Designing a minibinder against a Streptomyces laurentii aminotransferase

The target is a protein from Streptomyces laurentii annotated as a class V aminotransferase, and the sequence used here may be just one domain of it.

Target sequence: MRDGRVERGVNPVDSEADTDAEGAAWDRLAGLLPEPAAGEVRDCRAIGEQEAGLGLLVGGLLAYGVALDGTTRAELSVLTETWGEREVLAARLAACADTGAPSPVRLLPAGETDGESDDTTGDPVSSVRVPWIACDRCAATLLRIHTREPWGELSYLAEAYVVDDRSWDTAADAYAALLACSPPA

The site has a helical part rich in glutamate, including Glu51, Glu81 and Thr82, with Gly84 in an adjoining loop and Val88 nearby. It also takes in loop residues Pro124 and Val125 and a loop stretch running from Glu149 to Leu157. The binder is a 71-residue protein with three helices.

Starting binder sequence: RRLTRRELQERIHDLRKEVYELVAQIKDPEERERVYSIVGYYKAEAEDLEEEIEVLEEGVRLAEEILRAEQ

In silico complex, binder last:
């Protein structure tokens, strides 16, 4: 029996994505807002309304003109991806002010692709590699791998997240791997 | 309780795979293309994710009907 790194079944949390690491990120990001907006975002997480909470968070950052560095902007994008809100919130996140400070990572502009592979012989679907977050220290890129539907759209969900030719099942794990890359000595 | 947007996206993901698996079994290439054309047309008209789910469920039923007719 392979019991994971999360205390599943012992700690009946509404969402298993709501681990210590995500909770800490949520609290830190909410803290970028003035009260009472910060409290409202934290309350949404506490009651399992993460979609509404992310809307309030990104919308609040935009409305209050909170400047973001590249790491914070990437982290927000990863959090919205985790809860299925990345596409809905992307324009608002892109419109948030930028501190101009150097940052080891940057969220890449929306756009298709680093090419469409794979086997398309008679198969109505293909994989599309979408560059998402770049690390400026090690030159690695976090890619989302989507399916091109036979009707032309990209799938909502990524099939995988790829950093340095390794795949990860979750955006958060892939982002952690991107941040852990060692810069050249 | 209502399904979240993520849960609706997961349902769509599962239904798409079911459509692909059924269509792969259809022998007539014109019927395979017809299933995808119908699904694509009505998905483009859907107003929300719940309507997209309904379209995909109909895609599954259509593919199943075609498969029965090929037996």
């Amino acid at each position: 029996m392979r019991d994971g790194r999360v205390e599943r079944g012992v700690n009946p949390v509404d969402s298993e994505a709501d681990t210590d690491a995500e909770g800490a990120a949520w609290d830190r990001l909410a803290g970028l807002l003035p009260e009472p907006a910060a409290g409202e975002v934290r309350d949404c997480r506490a009651i399992g309304e993460q979609e509404a909470g992310l809307g309030l968070l990104v919308g609040g950052l935009l409305a209050y003109g909170v400047a973001l560095d590249g790491t914070t902007r990437a982290e927000l994008s990863v959090l919205t991806e985790t809860w299925g809100e990345r596409e809905v919130l992307a324009a608002r996140l892109a419109a948030c002010a930028d501190t101009g400070a150097p940052s080891p990572v940057r969220l890449l502009p929306a756009g298709e692709t680093d090419g469409e592979s794979d086997d398309t012989t008679g198969d109505p679907v293909s994989s599309v590699r979408v560059p998402w977050i770049a690390c400026d220290r090690c030159a690695a890129t976090l890619l989302r791998i989507h399916t091109r539907e036979p009707w032309g759209e990209l799938s909502y969900l990524a099939e995988a997240y790829v950093v340095d030719d390794r795949s990860w099942d979750t955006a958060a794990d892939a982002y952690a791997a991107l941040l852990a890359c060692s810069p050249p000595a | 309780r209502r399904l979240t947007r993520r849960e609706l996206q997961e349902r769509i993901h599962d239904l798409r795979k079911e459509v692909y698996e059924l269509v792969a079994q259809i022998k007539d290439p014109e019927e395979r293309e017809r299933v995808y054309s119908i699904v694509g047309y009505y998905k483009a008209e859907a107003e929300d994710l719940e309507e997209e789910i309904e379209v995909l469920e109909e895609g599954v039923r259509l593919a199943e009907e075609i498969l029965r007719a090929e037996q």

All structures and binding changes described here are a computational model's predictions, and none has been observed in an experiment. Each variant is made from the working design, meaning the best one so far, and is compared with it. Edits are always to the binder.

1. What happens with Arg6Trp, in the first helix? Predicted affinity decreases. The binder's Arg6 hydrogen bonds to the backbone of target Glu81 and Thr82, uses its own backbone to bond to target Glu51, and lies against target Leu157. Tryptophan keeps no lasting contact with the target. Nearby, the binder also loses the contacts of Thr4 with target Glu51, Arg5 with target Val88, and Gln9 with target Gly84, though its Tyr20 gains one with target Trp151. A rigid ring probably cannot replace arginine's long reach and hydrogen bond donors. Arg6 stays.

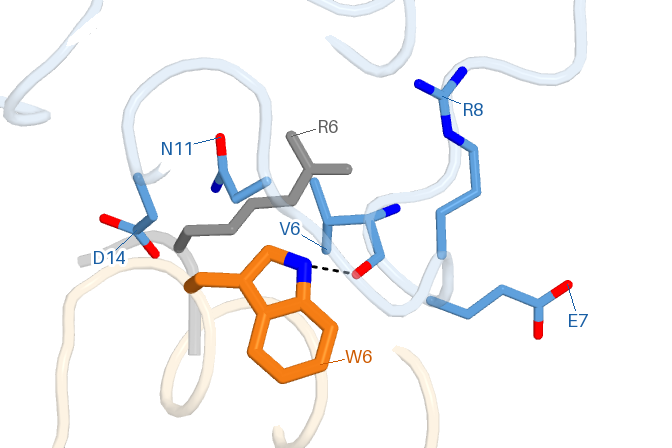
Arg6Trp, with the old binder laid onto the new pose near target Val6, Glu7, Arg8, Asn11 and Asp14; in close-ups the old side chain is gray, the new one orange and the target's residues blue. Each close-up shows one of several predicted models, with close polar atoms joined by dashes; the text follows the consensus of the predictions, so the two can differ.

2. How do Arg6Phe and Leu56Lys fare together? They bring a large predicted loss, and the model cannot place the binder with confidence. Phenylalanine has no side-chain donors for the target backbone that Arg6 reaches. In the third helix, lysine puts a charge where Leu56 rests against target Trp151. Either edit could be responsible, although the result fits the earlier cost of a ring at position 6. Neither is kept.

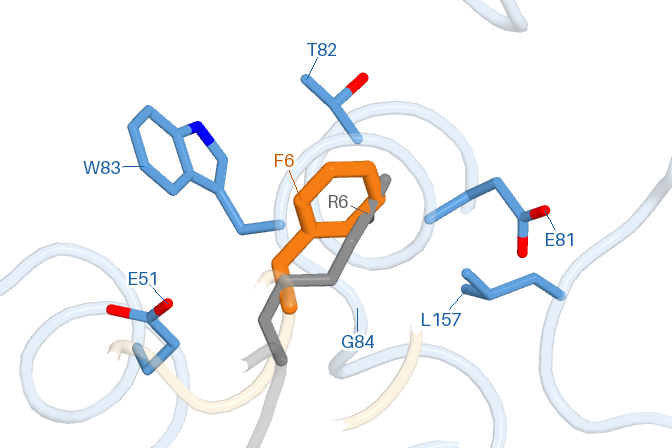
Arg6Phe, with target Glu51, Glu81, Thr82, Trp83, Gly84 and Leu157.

3. What does Glu10Ile do in the first helix? Predicted affinity is essentially unchanged. The binder's Glu10 only grazes target Leu157, whereas isoleucine settles against it, as suits two nonpolar side chains. However, the binder's Arg6 loses its own contact with that leucine, so the edit may simply trade one contact for another. The working design keeps Glu10.

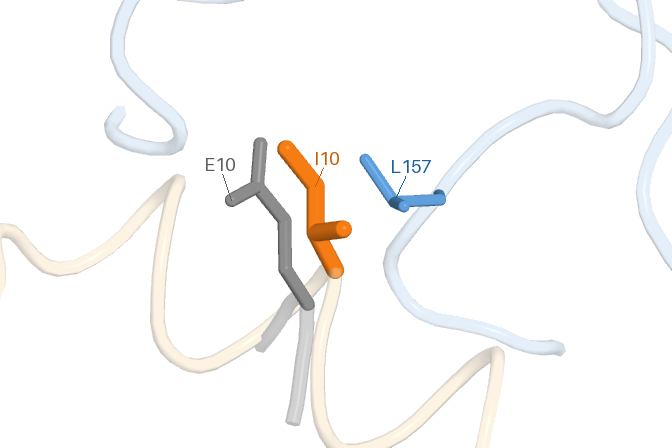
Glu10Ile, with target Leu157.

4. What follows from Arg5Tyr, at the start of the first helix? The variant is expected to be a much weaker binder, and its position on the target becomes uncertain. The binder's Arg5 lies against target Val88 and makes a backbone hydrogen bond to target Glu51. Tyrosine has the same backbone, so the loss presumably comes from the side chain. A flexible, positive arginine may suit this acidic region better than a neutral ring does. Arg5 is retained.

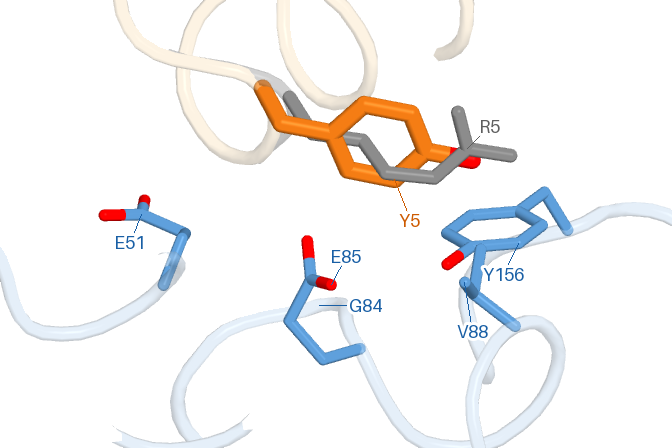
Arg5Tyr, with target Glu51, Gly84, Glu85, Val88 and Tyr156.

5. How does the design respond to Gly40Phe, in the second helix? Predicted affinity decreases sharply, with no dependable model of the complex. The binder's Gly40 makes only glancing contact with target Trp151, while Tyr36, Val39 and Lys43 around it all rest on that ring. What looks like a gap to fill may be the room the tryptophan needs, and phenylalanine would probably crowd it out. The glycine stays.

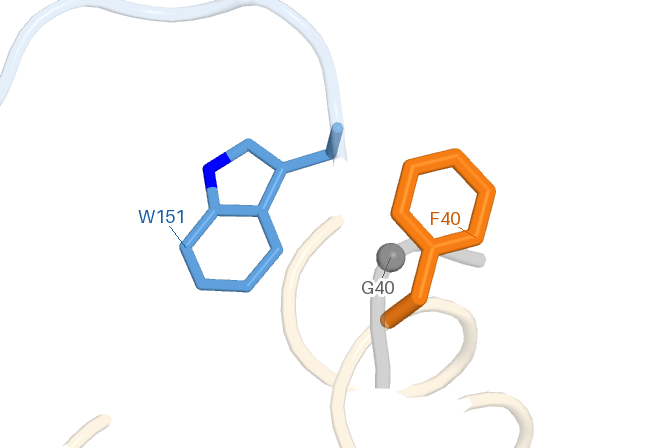
Gly40Phe, with target Trp151.

6. What is the effect of Tyr36Leu, also in the second helix? The result is a predicted loss. The binder's Tyr36 spreads across target Pro124, Pro150 and Trp151, but leucine only brushes Trp151. The binder's Arg16 and Leu56 also lose touch with that tryptophan, and its Thr4 with target Glu51. Aromatic faces pair well with proline rings, so this patch seems to need a broad, flat side chain as well as a nonpolar one. The edit is dropped.

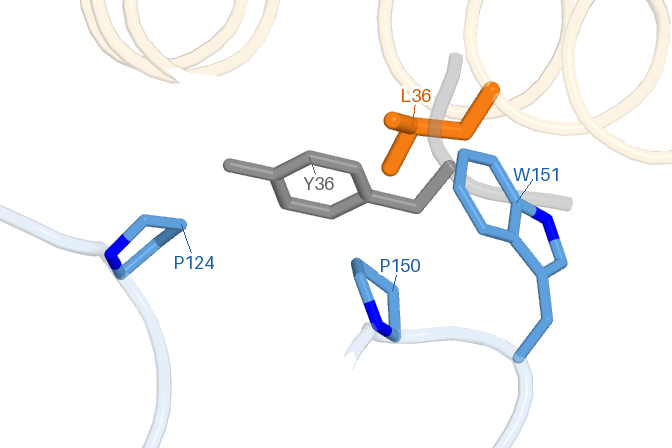
Tyr36Leu, with target Pro124, Pro150 and Trp151.

7. What comes of combining Gly40Ala with Glu52Lys? This variant is expected to be a far weaker binder, and no reliable placement emerges. Alanine adds a methyl group close to target Trp151. In the third helix, lysine replaces a glutamate that both lies against target Tyr156 and hydrogen bonds to it, reversing the charge and removing a hydrogen bond acceptor. This pair cannot show how much each edit contributes, and both are discarded.

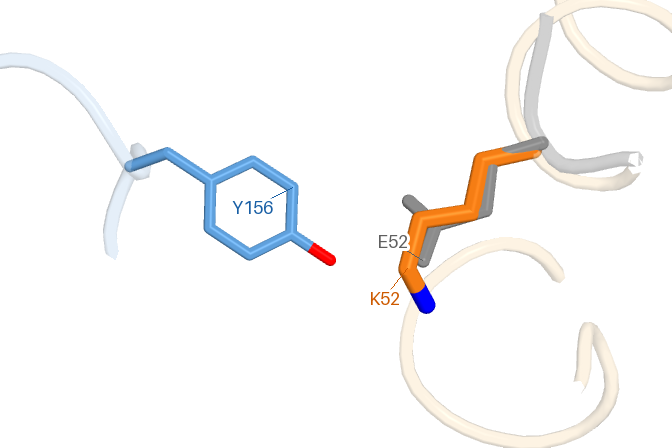
Glu52Lys, with the variant laid onto the earlier design's pose beside target Tyr156.

8. What do His13Gln and Tyr36Phe do together? There is no appreciable change in predicted affinity. In the first helix, glutamine rests on target Leu157 as histidine does. Phenylalanine preserves the tyrosine's contacts with target Pro124, Pro150 and Trp151, and the binder's Arg16 picks up a contact with target Thr147. Unlike leucine, phenylalanine retains the ring at position 36, which plausibly explains why the patch stays covered. The working design remains as it is.

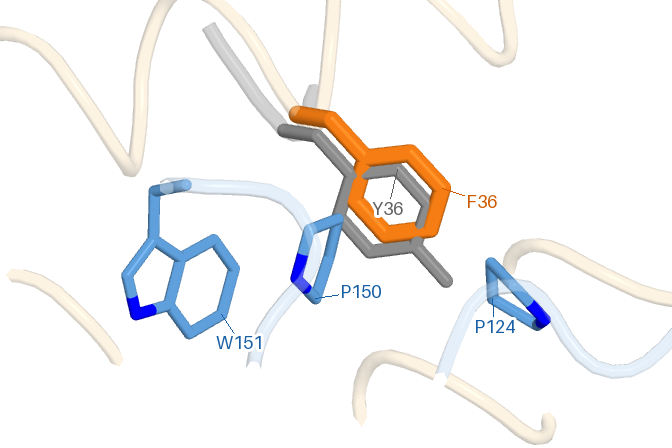
Tyr36Phe, with target Pro124, Pro150 and Trp151.

9. How does the pair Arg5Gln and Leu49Val perform? A large predicted loss follows, and the model is unsure where the binder sits. Glutamine is shorter than the arginine that reaches target Val88, and it is uncharged. In the third helix, valine shortens the side chain that meets target Tyr156 and is less favorable in a helix than leucine. Both are plausible causes, and they cannot be separated here. Neither edit goes forward.

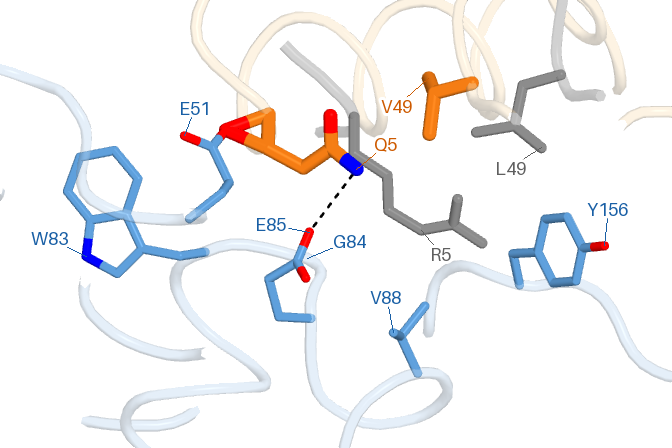
Arg5Gln and Leu49Val, with target Glu51, Trp83, Gly84, Glu85, Val88 and Tyr156.

10. What happens with Lys17Leu, in the first helix? Predicted affinity increases. Neither the lysine nor the leucine keeps a steady contact with the target, so the contacts do not explain the gain. Leucine favors helices and might steady this part of the binder, but that is conjecture. Lys17Leu joins the working design.

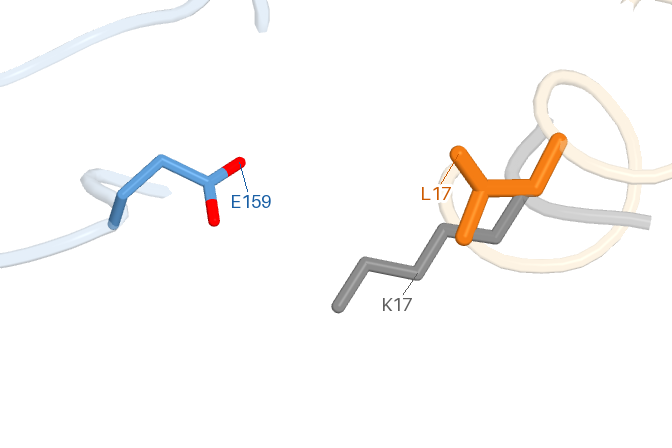
Lys17Leu, with target Glu159.

11. What is the outcome of Tyr36Phe with Lys43Tyr, both in the second helix? Together they give a predicted loss. In the new working design, Tyr36 touches target Pro150 and Trp151; phenylalanine keeps these contacts and also reaches target Pro124. The binder's Lys43 lies along target Trp151 and forms a salt bridge with target Glu153. Tyrosine there still meets the tryptophan but cannot make the salt bridge, which makes position 43 the likelier cause. The pair is set aside.

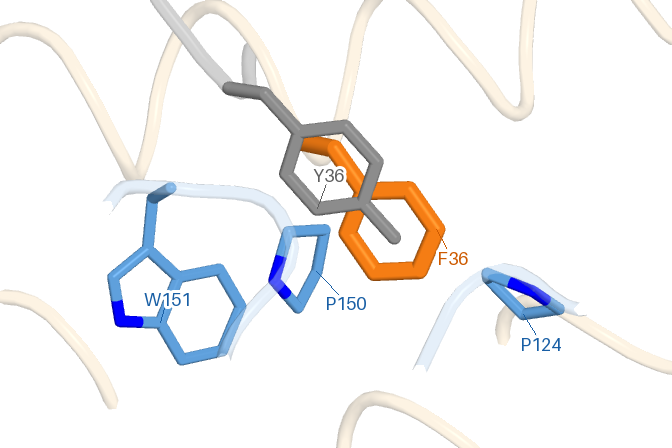
Tyr36Phe, with target Pro124, Pro150 and Trp151.

12. What does Tyr36Phe do alone? Predicted affinity stays about level. Both rings sit against target Pro150 and Trp151, so the tyrosine's hydroxyl appears dispensable. This also points to Lys43Tyr as the source of the previous variant's loss. With nothing gained, the working design keeps Tyr36.

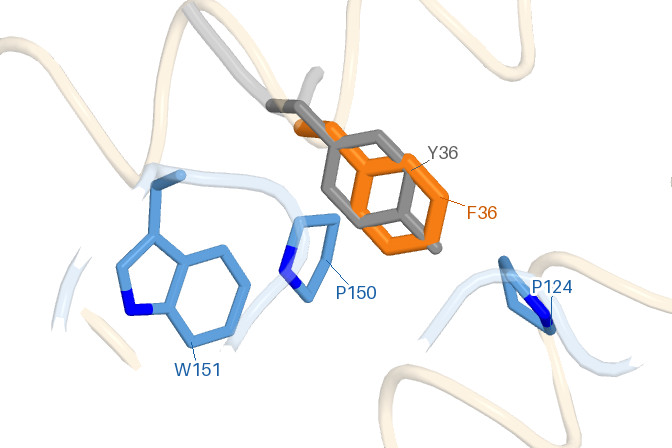
Tyr36Phe, with target Pro124, Pro150 and Trp151.

13. How do His13Asp and Lys43Tyr fare as a pair? The variant is expected to be a weaker binder. Aspartate maintains the histidine's contact with target Leu157. The new tyrosine touches target Trp151 and Glu153, but the salt bridge is again missing, and touching a glutamate is probably a poor substitute for balancing its charge. Aspartate also adds negative charge against an acidic target and may share in the loss. Neither edit is adopted.

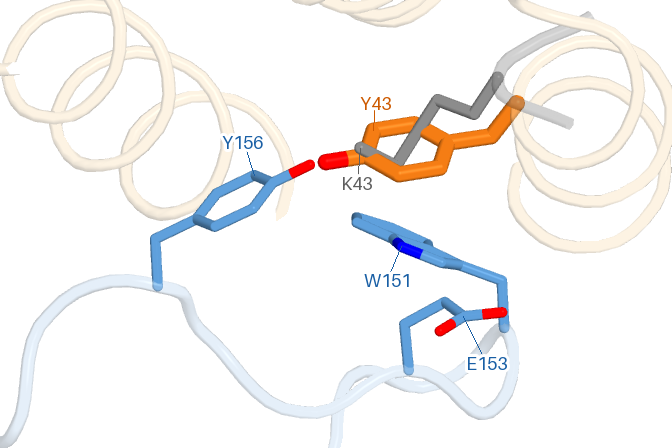
Lys43Tyr, with target Trp151, Glu153 and Tyr156.

14. What does Glu52Lys do alone? Predicted affinity decreases steeply, and the binder has no trustworthy placement. The working design's Glu52 lies against target Tyr156 and hydrogen bonds to it, a role that lysine, unable to accept a hydrogen bond with its charged side chain, probably cannot fill. Adding positive charge is therefore no general recipe for this acidic target. This edit could account for the loss in variant 7 by itself, leaving the effect of Gly40Ala unknown. Glu52 stays.

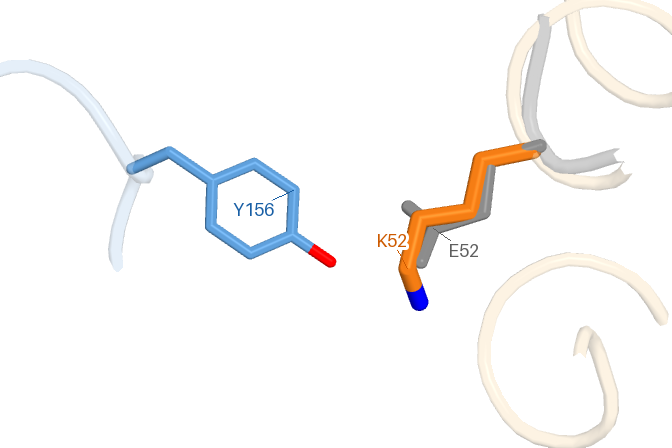
Glu52Lys, with the variant laid onto the earlier design's pose next to target Tyr156.

15. What results from Arg5Met together with Val39Ser? The predicted loss is large, and the arrangement of the complex is left in doubt. In the working design, Arg5 hydrogen bonds to the backbone of target Gly84 as well as contacting target Glu51 and Val88. Methionine is long and flexible but lacks arginine's charge and donors. In the second helix, serine removes nonpolar surface that Val39 presents to target Trp151. Either edit could matter, though every variant replacing Arg5 has fared badly. Both are dropped.

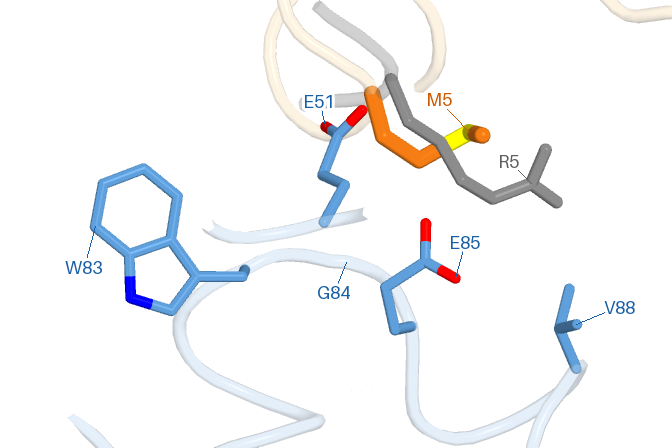
Arg5Met, with target Glu51, Trp83, Gly84, Glu85 and Val88.

16. What happens when Arg16Ala and Tyr20Arg are made together in the first helix? They bring a large predicted gain. Beforehand, the binder's Arg16 forms a salt bridge with target Glu149 and touches target Trp151, while its Tyr20 hydrogen bonds to Glu149 and rests on target Pro124, Val125 and Pro150. Afterward, Ala16 still touches Trp151, and Arg20 takes over the salt bridge while lying along Val125 and Pro150, without the Pro124 contact. The charge may reach Glu149 more comfortably from one helical turn along, with the small alanine leaving it room. Neither edit is tested alone, so the credit belongs to the pair, and both enter the working design.

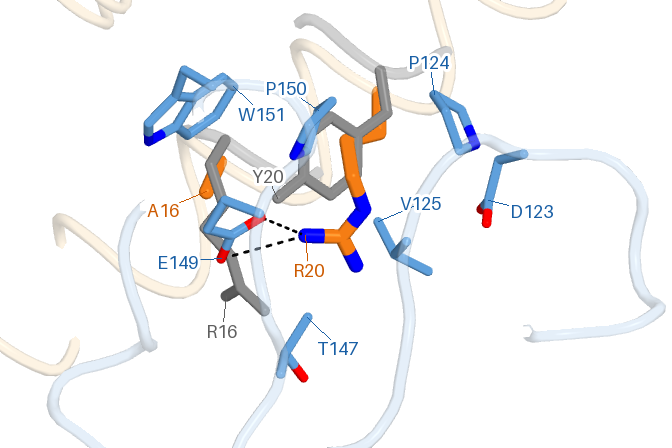
Tyr20Arg and Arg16Ala, with target Asp123, Pro124, Val125, Thr147, Glu149, Pro150 and Trp151.

17. What is the effect of His13Tyr? The variant is expected to bind about as well as the working design. Tyrosine leans on target Leu157 just as histidine does, and the larger ring finds no new partner. Glutamine and aspartate also keep this contact, suggesting that it depends little on the exact side chain. His13 remains.

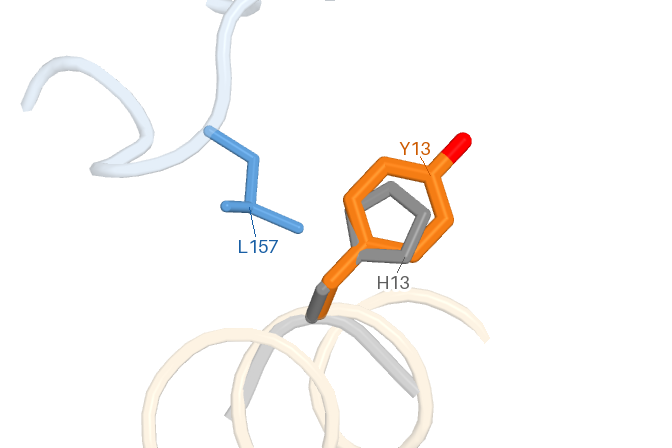
His13Tyr, with target Leu157.

18. What does Ala16Val do? It gives no clear predicted gain or loss. Valine keeps the contact with target Trp151 and adds one with target Glu149. That glutamate's salt bridge switches from the binder's Arg20 to its Lys43, and the binder's Glu52 no longer sits close to the like charge of target Glu153. These changes may roughly cancel, and the working design keeps Ala16.

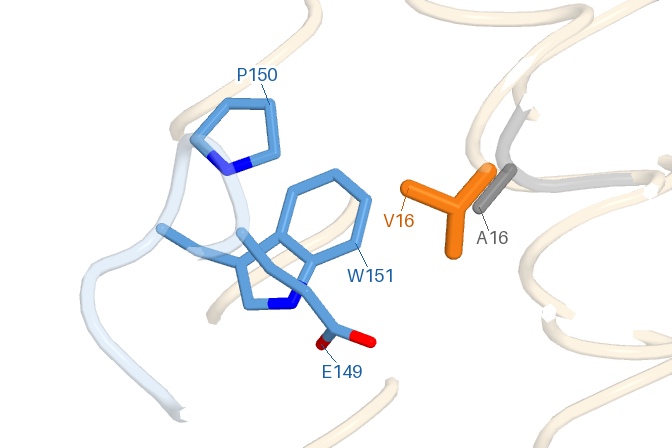
Ala16Val, with target Glu149, Pro150 and Trp151.

The best design overall is variant 16, which carries Lys17Leu, Arg16Ala and Tyr20Arg. It is expected to be a much stronger binder than the starting design, and its interface is modelled with confidence.

Final binder sequence: RRLTRRELQERIHDLALEVRELVAQIKDPEERERVYSIVGYYKAEAEDLEEEIEVLEEGVRLAEEILRAEQ

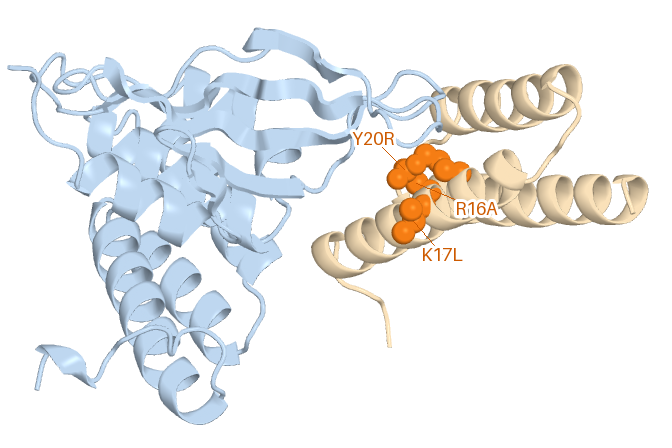
The whole final complex, with the target pale blue, the binder pale orange and the side chains that differ from the start shown as orange spheres.

What, then, does this target want from a binder? At its helical patch, the predictions favor arginine at binder positions 5 and 6, where long side chains reach the backbone of target Glu81, Thr82 and Gly84. The binder's Gln9 also bonds to target Gly84. Around target Tyr156, they favor keeping the hydrogen-bonding Glu52, with the binder's Ile12 and Leu49 supplying nonpolar contact.

Around target Trp151 and Pro150, the predictions favor an aromatic ring at binder position 36, either tyrosine or phenylalanine, and open space at position 40. The binder's Val39 and Leu56 complete that surface, though neither is tested alone. Positive charge is favored where it can pair with a glutamate: Lys43 with target Glu153, and Arg20, accompanied by a small residue at position 16, with target Glu149. Leucine is favored at position 17 for reasons the contacts do not reveal, while positions 10 and 13, beside target Leu157, appear more tolerant.

The predictions argue against aromatic replacements for Arg5 or Arg6, a bulky side chain at position 40, leucine at position 36, giving up the charge at position 43, and lysine in place of Glu52.